Editing a minibinder against a negative regulator of the PBSX prophage

Target sequence: MLLMENKNEIFGKRLKKLRERTGTNQETVGKAIGISRARYSHYENNHVEPDIELIRKLADHFKVSTDYLLGRTNDITSPDNELEKIKNKIATEFPDIDLMFNDLESMTAEDLKEVYEYIKFKKSQKDNKE

Starting binder sequence: SLEGAARFVERIARGVFRPSPAGLRIMIRRLENGEYRKDFRRLFRRQGLSEEEIEERMRPIDEAAERSLEALREYARRQ

The target was a Bacillaceae protein that negatively regulates the genes of the defective prophage PBSX. Its largely helical site offered nonpolar side chains, including L99, M100, F101, M107, V115 and I119, along with the ring of Y118. Among them lay acidic D96, D103, D111 and E114, and basic K122, K123 and K126. The helical binder had 79 residues, so every higher number below belongs to the target.

All structures and binding effects described here were computed, and none was measured. Each round applied edits to the working design, meaning the best binder up to that point, and compared the result with it.

With R11E, L31F and S68E in round 1, the binder was predicted to bind less avidly. In helix 1, R11 had formed a salt bridge with target E114 and leaned on Y118. L31 in helix 2 had covered M100 and F101, and S68 in helix 4 had touched F101. The variant could not be placed reliably. Glutamates near an acid and an aromatic ring may have been unfavorable, but no edit could be singled out. The starting design stayed.

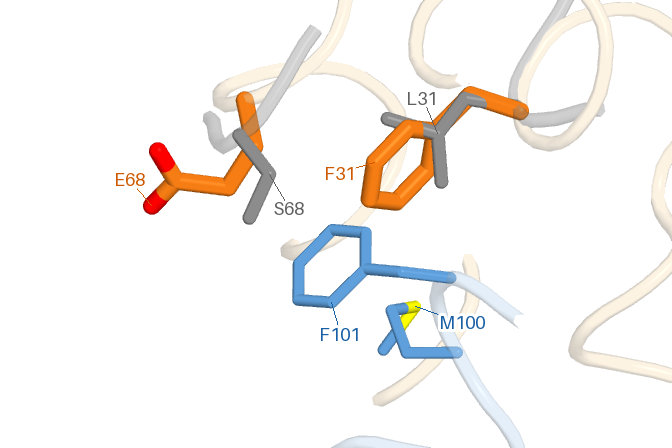
L31F and S68E are laid onto the earlier pose beside target M100 and F101, with old side chains gray, new ones orange and target residues blue. The close-ups each come from a single predicted structure, whose polar contacts are dashed; the description keeps to bonds found in a majority of the models.

Next to the working design, the V9Y and R18K variant of round 2 bound worse in the model and was dropped. V9 in helix 1 had rested against target F101, while loop residue R18 had no lasting contact. The new contacts were uncertain, though tyrosine may have been too bulky for the space valine filled.

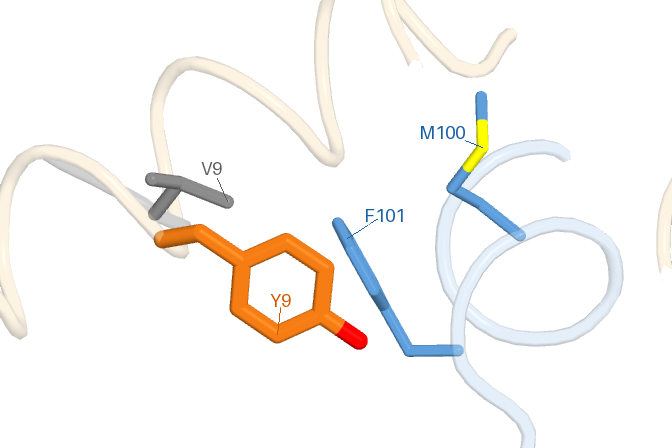
V9Y is overlaid on the earlier pose near target M100 and F101.

For R7L, G23M and I26R in round 3, predicted binding improved. In helix 1, R7 had lain against target Y118, I119 and K122, with its positive charge close to K122 and K126. Leucine kept the packing and presumably relieved the repulsion. In helix 2, G23 had only grazed D103, whereas methionine reached both D103 and M107. I26 had lacked a steady partner, but arginine formed a salt bridge with D103. Binder E3 also paired with K123. Any of these changes could have helped, and all three edits were carried forward.

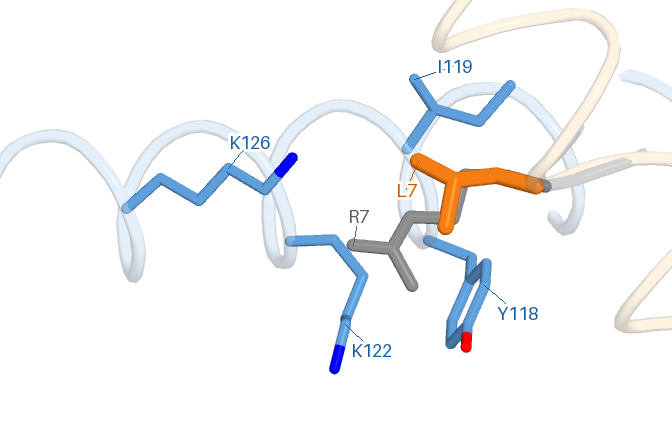
R7L is shown with target Y118, I119, K122 and K126.

The L7S and D39E variant of round 4 was expected to bind more weakly than the working design. Serine still touched target Y118 and I119 but no longer reached K122. The salt bridge from binder E3 to K123 disappeared, as did the contact of S68 with F101. Position 39 in helix 3 only brushed L99 with either acid, so the smaller, polar side chain at position 7 was the likelier cause. Neither edit was kept.

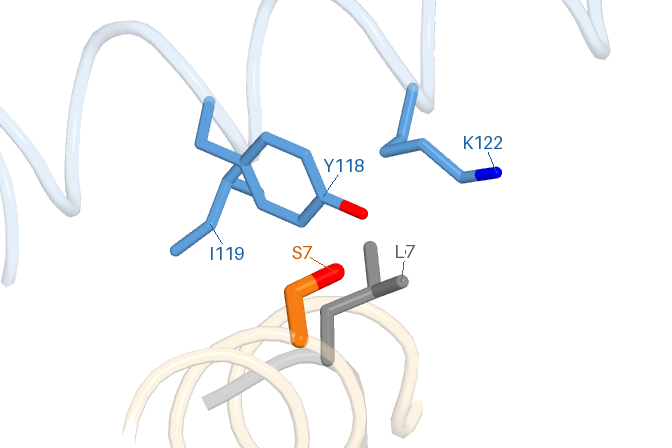
L7S is shown with target Y118, I119 and K122.

With the working design as the baseline, L7E and S68I in round 5 sharply lowered computed affinity and were rejected. L7 had lain along target Y118, I119 and K122, and S68 beside F101. No dependable arrangement emerged for the variant. An acid might seem a natural partner for the nearby lysines, but losing leucine's nonpolar surface may have cost more than any charge attraction repaid.

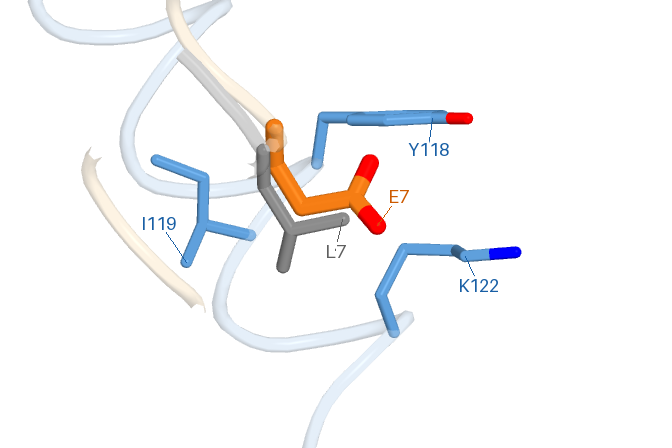
L7E appears beside target Y118, I119 and K122.

With L7D, M23N and M27W in round 6, the binder was predicted to bind far less avidly. Aspartate replaced the leucine next to target I119, asparagine shortened the side chain that had reached M107, and tryptophan enlarged a helix 2 residue resting on F101. Lost nonpolar contact and crowding were both plausible, although the variant's placement was unresolved. It was set aside.

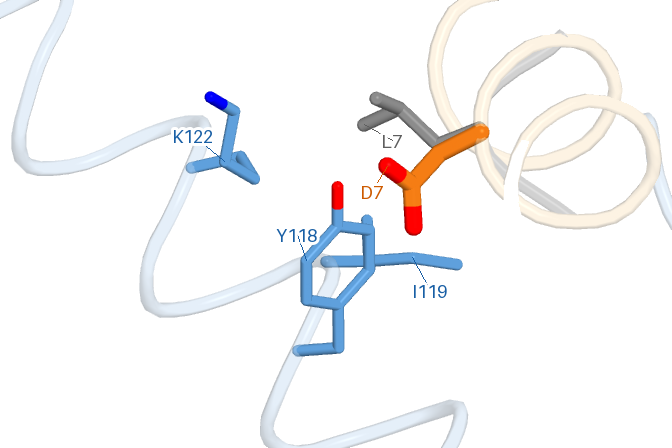
L7D is laid onto the earlier pose with target Y118, I119 and K122.

Next to the working design, the L7W and F17K variant of round 7 bound much worse in the model and was discarded. The ring of loop residue F17 had lain against target M107 and D111. Lysine may have covered that surface poorly, and tryptophan may have outgrown leucine's place beside Y118 and I119. There was no trustworthy structure to settle the matter.

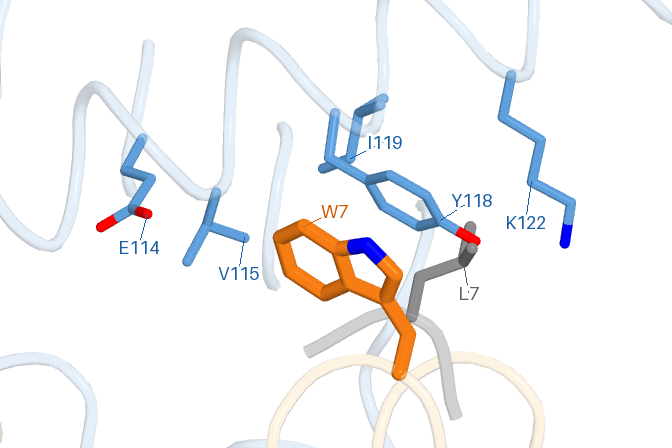
L7W is drawn with target E114, V115, Y118, I119 and K122.

For E10Q and Y36Q in round 8, predicted binding deteriorated severely. E10 in helix 1 had hydrogen-bonded to target Y118, and Y36 in helix 3 had rested on M100. Glutamine is a weaker hydrogen-bond acceptor than glutamate and lacks tyrosine's broad face, so either contact could have suffered. The new contacts could not be established, and both original residues stayed.

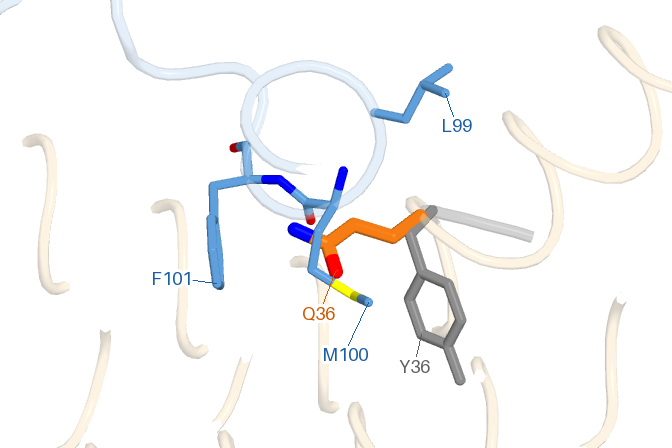
Y36Q is superimposed on the earlier pose near target L99, M100 and F101.

The F17T and R26Y variant of round 9 was expected to bind about on par with the working design. Threonine touched target V115 in place of M107 and D111, while tyrosine exchanged the D103 salt bridge for a hydrogen bond to N102. Elsewhere, binder E3, A5 and M23 lost contact with K123, F101 and M107, respectively. The new contacts may have offset these losses, but with no clear gain the edits were not adopted.

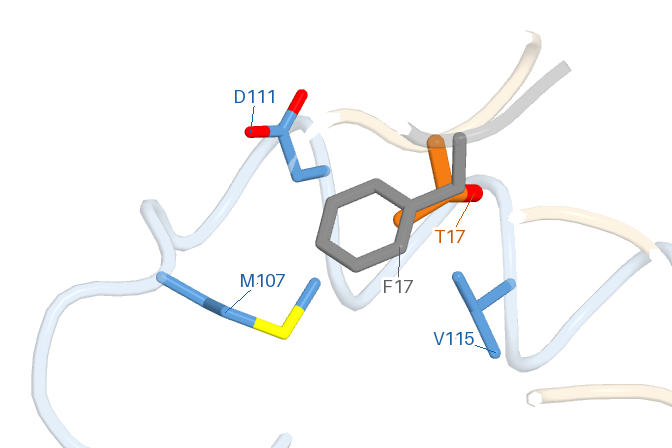
F17T is shown with target M107, D111 and V115.

Against the same baseline, R11Y and L43E in round 10 raised computed affinity. Tyrosine gave up arginine's salt bridge with target E114 and lay across E114, V115 and Y118, while binder L7 lost contact with Y118. In helix 3, E43 settled against L99, which leucine had only skimmed. The salt bridge thus appeared dispensable, although the gain could not be assigned to either edit. Both entered the working design.

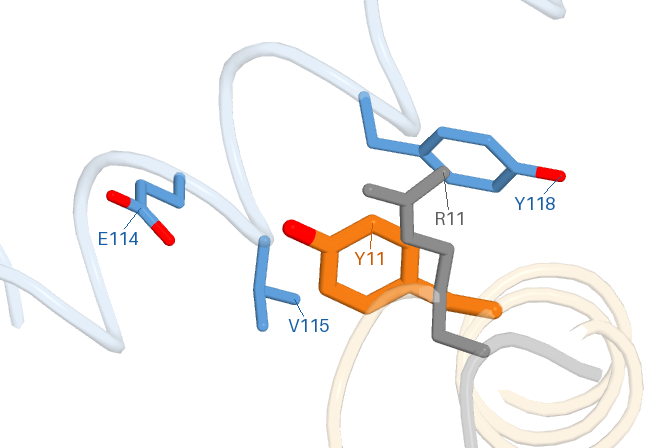
R11Y is shown with target E114, V115 and Y118.

With F17I, A64V and A65W in round 11, the binder was predicted to bind much less avidly. In helix 4, A65 had sat against target M100, with A64 at the edge of contact. Enlarging both may have crowded M100, though the variant could not be positioned with confidence. Removing the F17 ring from M107 and D111 seemed a weaker explanation, since a variant with threonine there had held level. The edits were dropped.

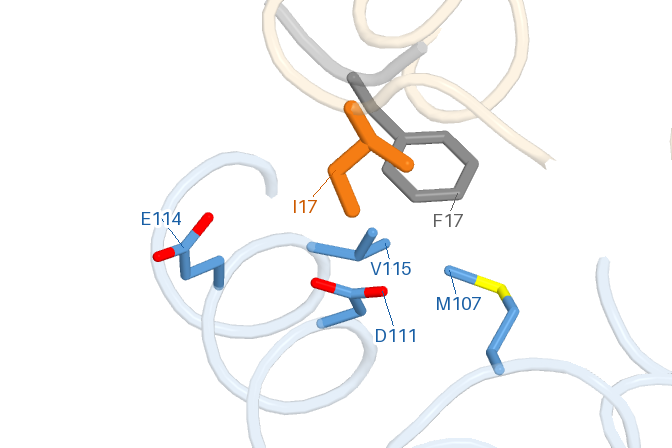
F17I appears with target M107, D111, E114 and V115.

Next to the working design, the Y11M, M27L and F40D variant of round 12 bound far worse in the model and was rejected. Y11 had spanned target E114, V115 and Y118, M27 had met F101, and F40 in helix 3 had covered L99 and M100. Putting a charge against that nonpolar pair was a plausible cost, but the variant's geometry was too uncertain to confirm it.

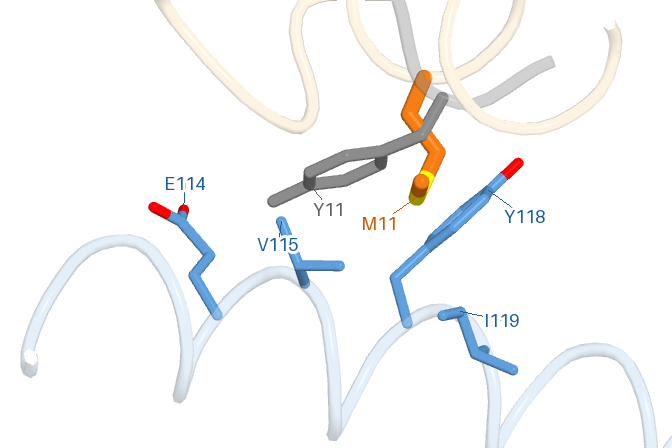
Y11M is drawn with target E114, V115, Y118 and I119.

For G4I, L7R and R14S in round 13, predicted binding fell steeply. All three lay in helix 1, where G4 had made a backbone hydrogen bond with target D96, L7 had touched I119 and K122, and R14 had hardly reached Y118. Isoleucine may have obstructed the close approach to D96, and arginine returned a positive charge to the neighborhood of the lysines. No reliable complex was obtained, and the working design stood.

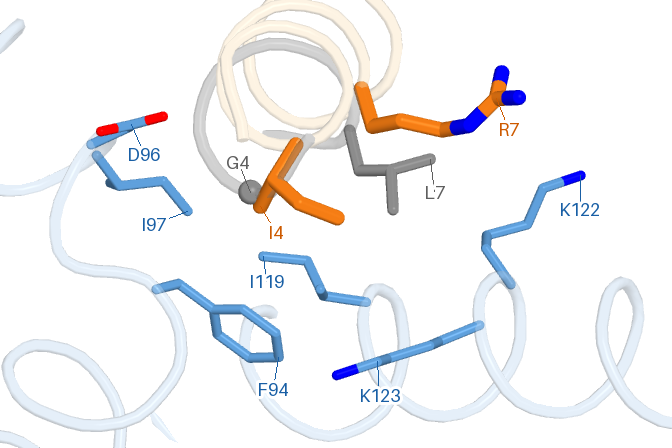
G4I and L7R are shown with target F94, D96, I97, I119, K122 and K123.

The Y11M, M23S and R30L variant of round 14 was expected to bind about as well as the working design, and did not replace it. Methionine kept tyrosine's partners, suggesting that Y11M alone did not explain round 12. Serine lost the packing on target D103 and M107, merely grazing S106 and M107. In helix 2, L30 retained contact with F101 but lacked arginine's hydrogen bonds to the backbone of L99, M100 and F101. Binder A5 and S68 also left F101. New contacts from binder V16 to Y118 and F17 to V115 may have compensated.

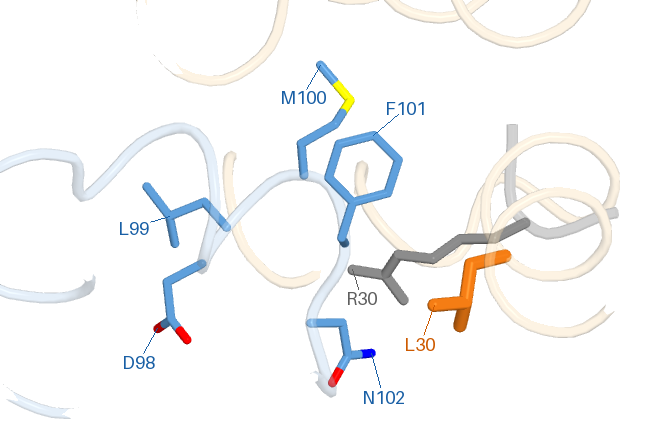
R30L is shown with target D98, L99, M100, F101 and N102.

With L2G and Y11A in round 16, the binder was predicted to bind far more avidly. Near the binder's N terminus, L2 had scarcely met target D96 and M100, whereas glycine made a backbone hydrogen bond with D96. Alanine kept only Y118 among tyrosine's partners, but binder L7 gained packing against K123, F8 against L104 and E10 against Y118. The smaller residues may together have let helix 1 seat more closely. Both edits were kept.

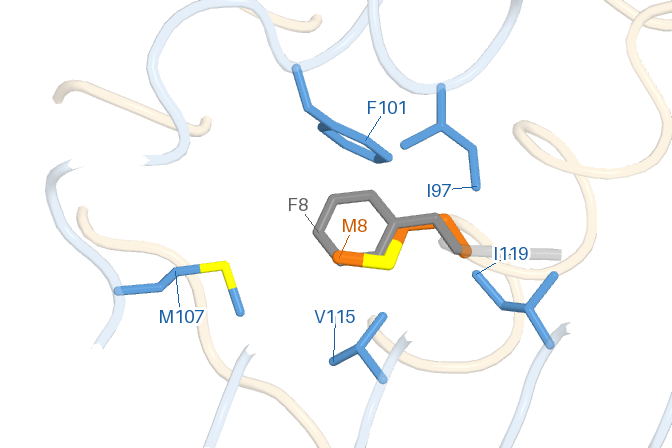

F8M is shown with target I97, F101, M107, V115 and I119.Just before that, in round 15, F8M and D39F had been tried on the working design from round 10. That variant greatly lowered computed affinity and was not kept. F8 in helix 1 had nestled among target I97, F101, M107 and V115, while D39 had only brushed L99. Flexible methionine may have filled the hollow less well than the ring, though the new contacts were undetermined. Round 16 therefore made L2G and Y11A with F8 and D39 intact.



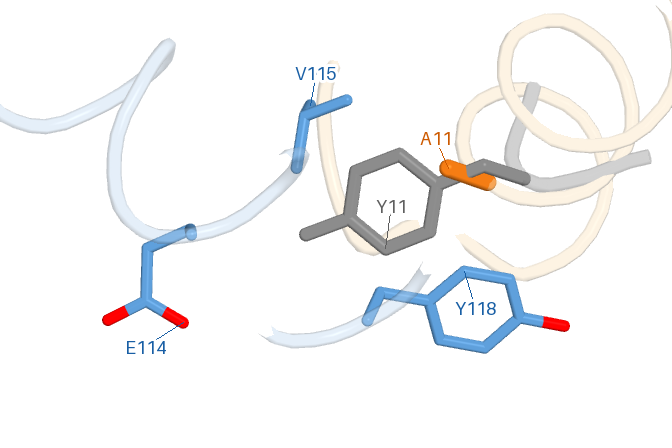
Y11A is shown with target E114, V115 and Y118.

The round 16 design was the best overall, with predicted binding far stronger than at the start. It carried L2G, R7L, R11A, G23M, I26R and L43E.

Final binder sequence: SGEGAALFVEAIARGVFRPSPAMLRRMIRRLENGEYRKDFRREFRRQGLSEEEIEERMRPIDEAAERSLEALREYARRQ

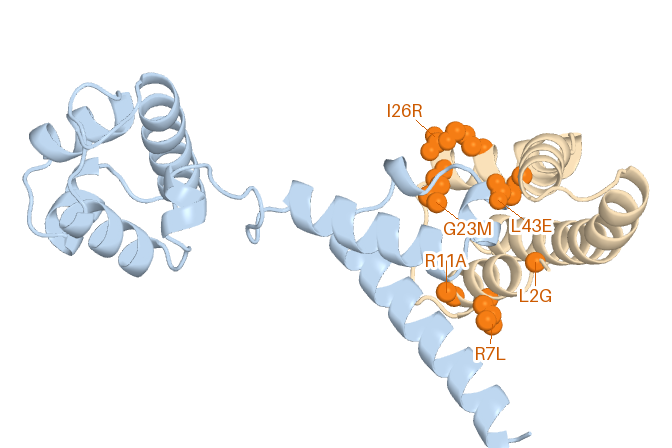
The whole final complex shows the target in pale blue and the binder in pale orange, with side chains that differ from the start as orange spheres.

The predictions favored a nonpolar center, with binder F8 in the hollow around target F101 and V115, and V9, M27, L31, Y36 and F40 covering L99 through F101. Position 7 fared best as leucine. Small residues at 2, 4 and 5 accompanied backbone hydrogen bonds with D96, and alanine sufficed at 11 and 65. Around the rim, binder E3 and E10 paired with target lysines and R26 with D103, while positions 17, 23, 26 and 30 tolerated some substitutions. Since edits always came in groups, each preference remained an inference. On that basis, the predictions argued against charge at 7 or 40, extra bulk at 4, 9 or 65, and loss of the aromatic rings at 8, 36 or 40.